# Antibody recognition of a DUF427 domain-containing protein

The target was a DUF427 domain-containing protein from Kordiimonadaceae.

Target sequence: MTAKNSGPGYKDYPDHSVELIPLPGKVQVTALGKVIAVSSAALRVEESRYPPVIYVPRTDVDFKALVENDHSTYCPFKGEARYWNIRVGNDFLGSAVWGYDTPYDEVAALKDYVAFYADKVDEISVDGIAQ

Starting antibody Fv, numbered sequentially along each chain: VH: EVQLVESGGGLVQPGGSLRLSCAASGFDFDLYDMVWVRQAPGKGLEWVAFISHIQGATYYADTMKGRFTISRDNSKNTLYLQMNSLRAEDTAVYYCTRWDDDGKDSDVWGQGTLVTVSS VL: DIQMTQSPSSLSASVGDRVTITCSASSSITFLYWYQQKPGKSPKPWIYRATNLQSGVPSRFSGSGSGTDFTLTISSLQPEDFATYYCQHRVLPLITFGQGTKVEIK

Backbone model:
Amino acid sequence: MTAKNSGPGYKDYPDHSVELIPLPGKVQVTALGKVIAVSSAALRVEESRYPPVIYVPRTDVDFKALVENDHSTYCPFKGEARYWNIRVGNDFLGSAVWGYDTPYDEVAALKDYVAFYADKVDEISVDGIAQ
Amino acid sequence: EVQLVESGGGLVQPGGSLRLSCAASGFDFDLYDMVWVRQAPGKGLEWVAFISHIQGATYYADTMKGRFTISRDNSKNTLYLQMNSLRAEDTAVYYCTRWDDDGKDSDVWGQGTLVTVSS
Amino acid sequence: DIQMTQSPSSLSASVGDRVTITCSASSSITFLYWYQQKPGKSPKPWIYRATNLQSGVPSRFSGSGSGTDFTLTISSLQPEDFATYYCQHRVLPLITFGQGTKVEIK
Repeated sequence: MTAKNSGPGYKDYPDHSVELIPLPGKVQVTALGKVIAVSSAALRVEESRYPPVIYVPRTDVDFKALVENDHSTYCPFKGEARYWNIRVGNDFLGSAVWGYDTPYDEVAALKDYVAFYADKVDEISVDGIAQ
Repeated sequence: EVQLVESGGGLVQPGGSLRLSCAASGFDFDLYDMVWVRQAPGKGLEWVAFISHIQGATYYADTMKGRFTISRDNSKNTLYLQMNSLRAEDTAVYYCTRWDDDGKDSDVWGQGTLVTVSS
Repeated sequence: DIQMTQSPSSLSASVGDRVTITCSASSSITFLYWYQQKPGKSPKPWIYRATNLQSGVPSRFSGSGSGTDFTLTISSLQPEDFATYYCQHRVLPLITFGQGTKVEIK
């Protein structure tokens, strides 16, 4: 398979790995006292030199609790990340959610997912076990 | 507006310890990876340590040999460098930095804090 | 790890000269940056992604190169350009600086 929109970081580090691994079990994310995501279809993303990160299908996230913002960051292996705030009632968590709307070909599936800042949300659990 | 301000440098004897702090302002600190870079007098720039904004993953230059610990406190917008078992060759100006690979935000460097390791 | 070698280590030049500084990587890279540093000051970002001038950098500066060989060029050296220039490769968390090139007045 030939990637047409390949991450430029792979030129510098051809052995860099980003693996999208189906995560067995039920993922639940709680923020500001509310369950904002529940999924049996999450991914565990294993990337060279970084701890694993759980990504949850966007369809399994309560997007009514998510508020778009203008923040963005860049990864030379995954692409440009965009961010959301979490709002529940009058409470607010700035830039607590990120995702890739147009990821590089190597991680194309990530476009349908988001990830959560573990330090900002109340809990991310898998089958009831805090992560 | 965007600022990084280092503090905690000074004179210390070999074998001693110091903790450097870097106060961040004017940006959402917890969304950025942070880096320490040092420069010995009259010498070039040397990377020291990296801490990720996601889950706090850390990486160190080999020359630190487990003597330095980078950490962050996002509630205080502060980056730290704990330096133990200091040696004369650790004498340098230490810079706190935030970098942006895509050019959307400018790279940010603090003004540096001088650490002198001398008897 | 990728290693960066700058050449020359220092040079002397006159106002108005064309100056070229090279930076060589141990293997092919894309993410190459340049910094300008004056004595007693922190480094200033100068060129990002090999060819893009940071805001406020005079148009007499340019960056070029790809693969393993990169250059910073000053088309007509000015008094304020006497400084040390560093190249940097970074793909976080991995970061490598070149040794620096000192540009001195002749």

All structures and binding outcomes were computed predictions, not measurements.

## The heavy chain beside target His71

Swapped into the starting design, which served as the first baseline, heavy-chain Tyr32→Phe left predicted binding about the same. Both rings rested against target His71, suggesting that the tyrosine hydroxyl contributed little. Tyrosine was kept.

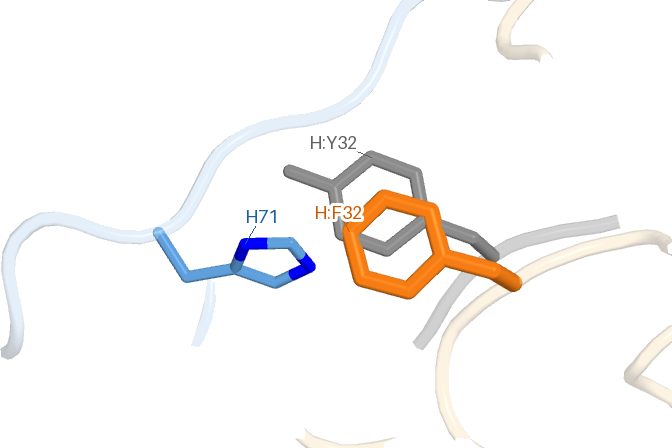
Heavy-chain Tyr32→Phe beside target His71, with the old side chain in gray, the new one in orange and the target in blue. These views use one predicted model apiece and draw its polar contacts as dashes; the description keeps to bonds found in a majority of the models.

## The light chain around target Asp12 and Tyr13

Light-chain Thr30→Ile made the antibody a far poorer predicted binder than the baseline. Threonine had hydrogen-bonded to target Asp12 through both its backbone and its side chain, whereas the variant could not be placed reliably on the target. Isoleucine branches like threonine but has no hydroxyl to offer a carboxylate, a plausible reason for the loss.

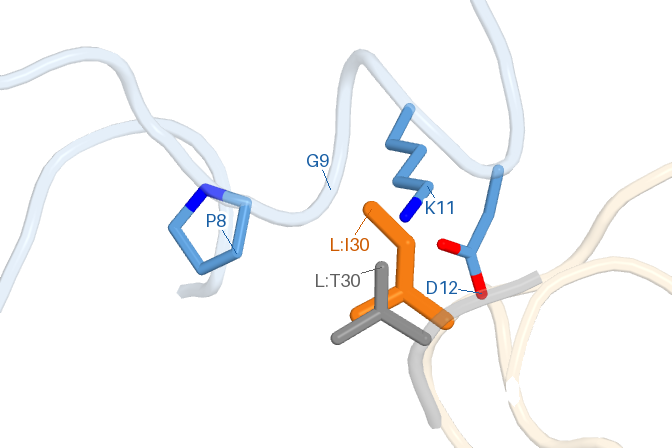
Light-chain Thr30→Ile, laid onto the earlier design's pose, with target Pro8, Gly9, Lys11 and Asp12.

Computed affinity after light-chain His89→Lys stood far below that of the baseline. Histidine had hydrogen-bonded to target Asp12 and lain against both Asp12 and Tyr13. With lysine, no dependable binding arrangement emerged. Although lysine can pair with an aspartate, its long, flexible chain probably could not reproduce the fit of the compact ring.

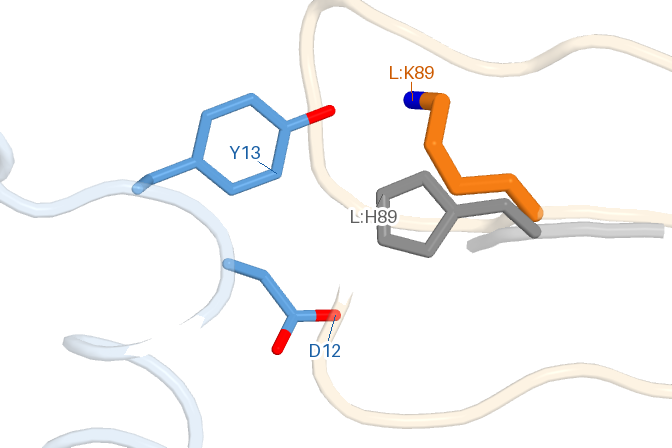
Light-chain His89→Lys, laid onto the earlier design's pose, with target Asp12 and Tyr13.

When light-chain Thr30→Phe was tried, modelled binding dropped sharply. The antibody's position again became uncertain, so no new contacts could be assigned. Like isoleucine, phenylalanine added bulk and removed the hydroxyl that had engaged target Asp12, and either effect could have been responsible.

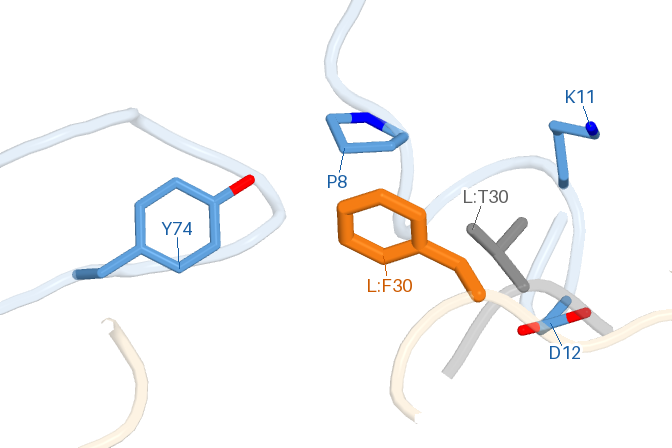
Light-chain Thr30→Phe with target Pro8, Lys11, Asp12 and Tyr74.

Introduced into the baseline, light-chain Leu94→Asp severely impaired predicted binding. Leucine had nestled against target Tyr13 and Arg49, while the aspartate variant gave no trustworthy complex. An acid might seem a natural partner for arginine, but a tyrosine ring and an arginine's hydrocarbon stem also present nonpolar surface, which leucine presumably suited better. The starting design remained the baseline.

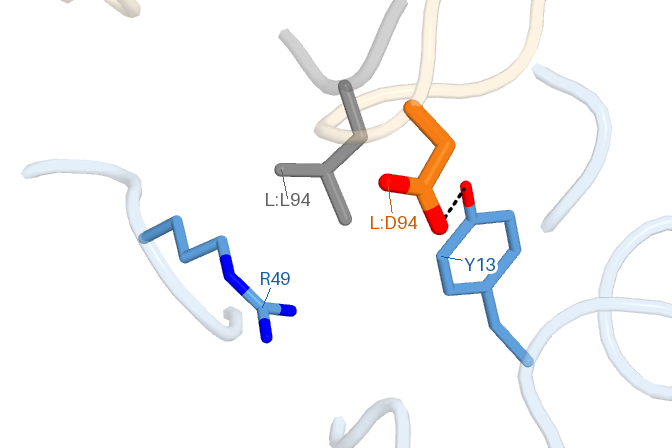
Light-chain Leu94→Asp with target Tyr13 and Arg49.

## Heavy-chain CDR-H1 and CDR-H3

Heavy-chain Tyr32→Arg made the antibody a far better predicted binder than the baseline. Tyrosine had leaned on target His71, yet arginine made no persistent contact with the target, so the contacts did not explain the gain. Together with the phenylalanine variant, this suggested that an aromatic ring here was dispensable. The variant became the new baseline.

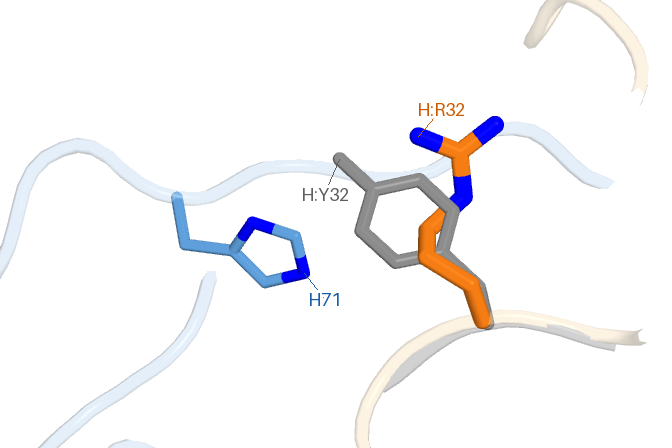
Heavy-chain Tyr32→Arg with target His71.

Expected affinity after heavy-chain Trp99→Leu stood above that of the baseline. Neither residue touched the target consistently, but contacts shifted elsewhere. Heavy-chain Asp101 and light-chain Val91 came to rest on target Pro76, and light-chain His89 switched its hydrogen bond from target Asp12 to Tyr13. Heavy-chain Tyr59 and Asp101 lost hydrogen bonds to the backbone of target Tyr50 and Tyr74, respectively. The smaller side chain may have acted indirectly, letting nearby loops settle differently. It was carried forward alongside heavy-chain Arg32.

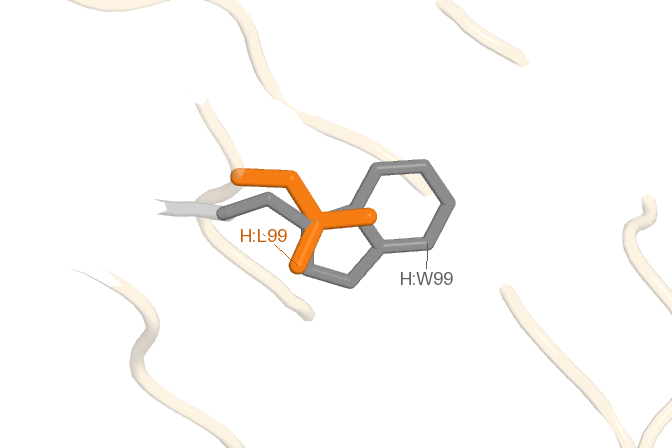
Heavy-chain Trp99→Leu, with no target residue close enough to be drawn.

## The light chain along target Tyr74, Pro76 and Arg49

With light-chain Arg49→Trp, modelled binding fell. Arginine had only grazed target Pro8 and Tyr74, whereas tryptophan lay against Tyr74. However, light-chain Phe31 lost its own contact with that tyrosine and gained one with target Asp12. Light-chain Thr30 lost touch with target Lys11, and light-chain His89 traded close packing against Asp12 for a hydrogen bond to it. The large ring seemed to compete with an existing contact, and it was not kept.

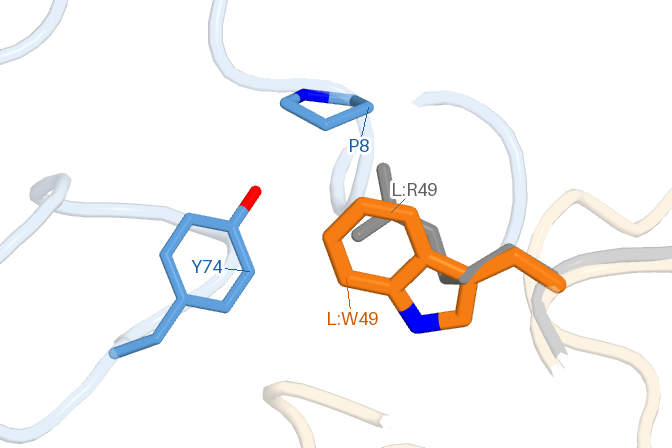
Light-chain Arg49→Trp with target Pro8 and Tyr74.

Placed in the baseline, light-chain Val91→Leu weakened predicted binding. Leucine preserved valine's contacts with target Asp12, Tyr13, Pro76 and Phe77 and also reached Gly9, but light-chain Phe31 again parted from target Tyr74. The longer side chain may have crowded a site that valine already filled, so valine stayed.

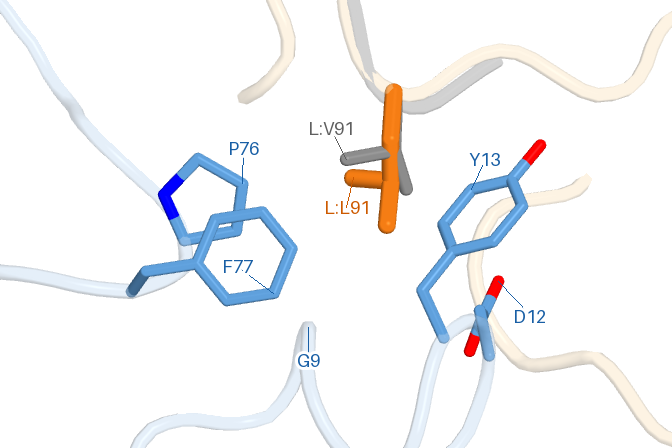
Light-chain Val91→Leu with target Gly9, Asp12, Tyr13, Pro76 and Phe77.

Light-chain Phe31→Trp left the antibody far inferior to the baseline in computed binding. Tryptophan retained the backbone hydrogen bond to target Asp12 and the contacts with Pro8 and Pro76, but it pressed against Gly9 and Asp12 and no longer met Tyr74. Light-chain Thr30 and Val91 also lost their respective contacts with target Lys11 and Pro76. The larger ring apparently fitted less well and was not adopted. As in the preceding two variants, a poorer prediction accompanied the separation of this position from Tyr74.

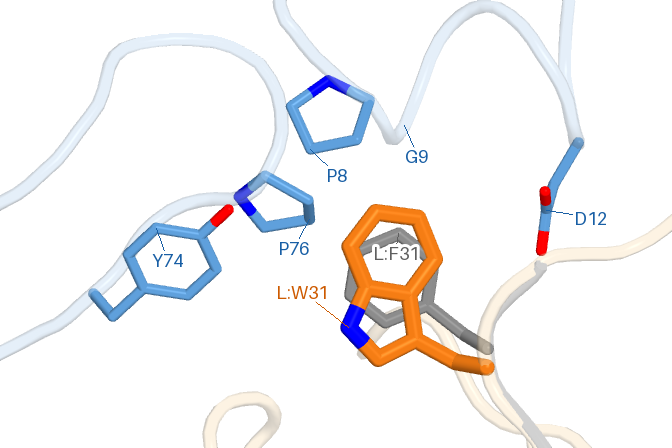
Light-chain Phe31→Trp with target Pro8, Gly9, Asp12, Tyr74 and Pro76.

Predicted affinity after light-chain Pro93→Ser lay far below that of the baseline. Proline had sat against target Arg49 and Tyr50, while serine merely brushed Arg49. Heavy-chain Leu31, Asp101 and Asp102 lost their respective contacts with target Tyr117, Pro76 and Tyr74.

New interactions did not compensate: heavy-chain Asp101 formed a backbone-to-backbone hydrogen bond with target Tyr74, light-chain His89 regained its bond to Asp12, and light-chain Leu92 met Pro76. Proline probably supplied both nonpolar surface and a restraint on loop shape, and it remained in the baseline.

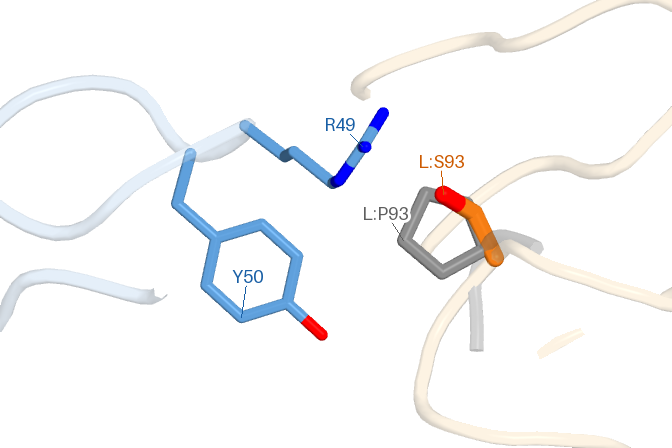
Light-chain Pro93→Ser with target Arg49 and Tyr50.

## The CDR-H1 and CDR-L1 loops

When heavy-chain Leu31→Ile was tried, modelled binding rose. In the baseline, leucine had touched target His71, Ser95 and Tyr117. Isoleucine kept His71 and Tyr117 but exchanged Ser95 for Thr73 and Tyr83. Elsewhere in the heavy chain, Asp28 gained a hydrogen bond to target Ser95, Asp30 and Ser52 settled against target Lys120 and Tyr50, respectively, and Ile54 lost contact with target Tyr117. Because leucine and isoleucine are isomers, the benefit probably came from shape, with branching nearer the backbone suiting this largely aromatic patch. The change was carried forward.

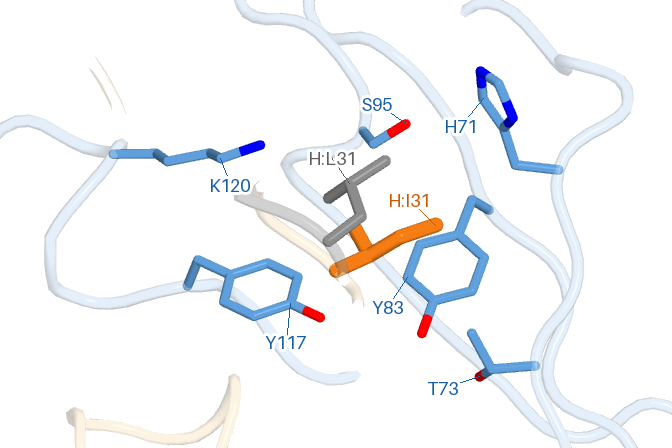
Heavy-chain Leu31→Ile with target His71, Thr73, Tyr83, Ser95, Tyr117 and Lys120.

Swapped into this baseline, heavy-chain Asp33→Ser did not appreciably alter predicted binding. Aspartate had only skimmed target Tyr50, and serine made no lasting contact, so the charge seemed to matter little. The baseline was unchanged.

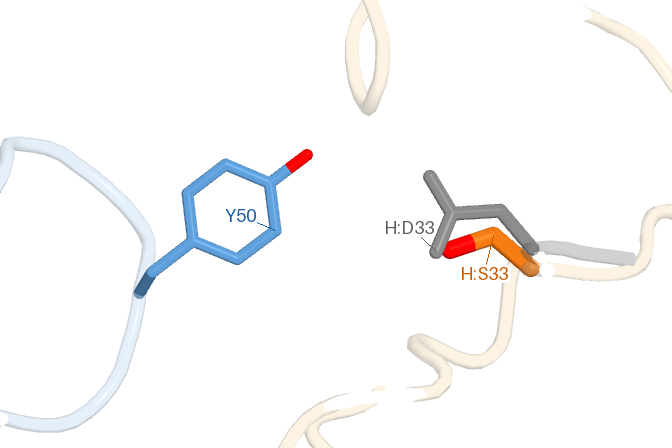
Heavy-chain Asp33→Ser with target Tyr50.

Light-chain Thr30→Arg made the antibody far weaker than the baseline in expected binding. Threonine had rested against target Lys11 while hydrogen-bonding to Asp12, but the variant had no reliable placement. A possible salt bridge to Asp12 was evidently no substitute. Aliphatic, aromatic and basic replacements had all fared badly, suggesting a need for a small side chain with a well-positioned hydroxyl. Threonine was retained.

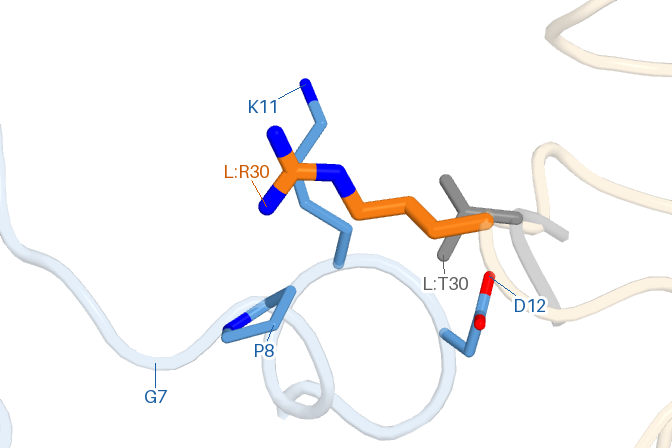
Light-chain Thr30→Arg with target Gly7, Pro8, Lys11 and Asp12.

## The interface as a whole

The best design combined heavy-chain Tyr32→Arg, Trp99→Leu and Leu31→Ile with the original light chain. It was predicted to bind far better than the starting design, with a confidently modelled interface.

Final sequences: VH: EVQLVESGGGLVQPGGSLRLSCAASGFDFDIRDMVWVRQAPGKGLEWVAFISHIQGATYYADTMKGRFTISRDNSKNTLYLQMNSLRAEDTAVYYCTRLDDDGKDSDVWGQGTLVTVSS VL: DIQMTQSPSSLSASVGDRVTITCSASSSITFLYWYQQKPGKSPKPWIYRATNLQSGVPSRFSGSGSGTDFTLTISSLQPEDFATYYCQHRVLPLITFGQGTKVEIK

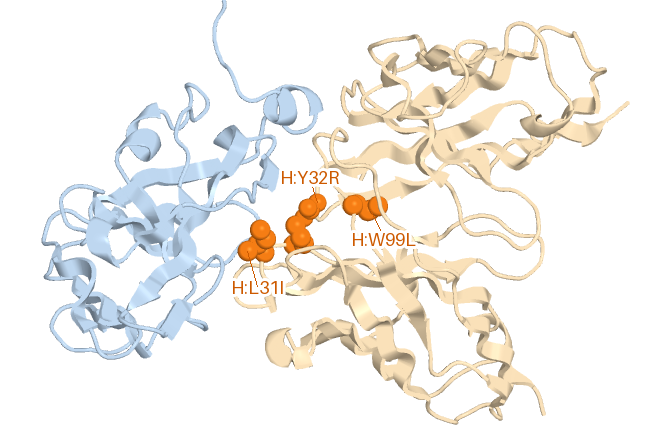
The whole final complex, with the target in pale blue, the antibody in pale orange and the side chains that differ from the start as orange spheres.

On the light chain, the predictions favored a close fit around target Asp12 and Tyr13, with a small hydroxyl-bearing residue at position 30 and a compact polar ring at 89. They also favored moderately sized nonpolar side chains: Phe31 across target Pro8, Tyr74 and Pro76, Val91 against Tyr13, Pro76 and Phe77, and Pro93 and Leu94 against target Arg49.

On the heavy chain, they favored a β-branched hydrophobic residue at position 31, facing target His71, Thr73, Tyr83 and Tyr117. They also preferred arginine at 32 and leucine at 99 to the original aromatics, although neither held the target directly. Heavy-chain Asp30 formed a salt bridge with target Lys120, and CDR-H2 engaged target Arg49 through Pro52, Trp98 and Tyr117, but those antibody positions were not varied.

The predictions argued against enlarging well-fitted light-chain residues, replacing nonpolar contacts with polar ones, pulling light-chain Phe31 away from target Tyr74, or adding a charge merely because an opposite charge lay nearby.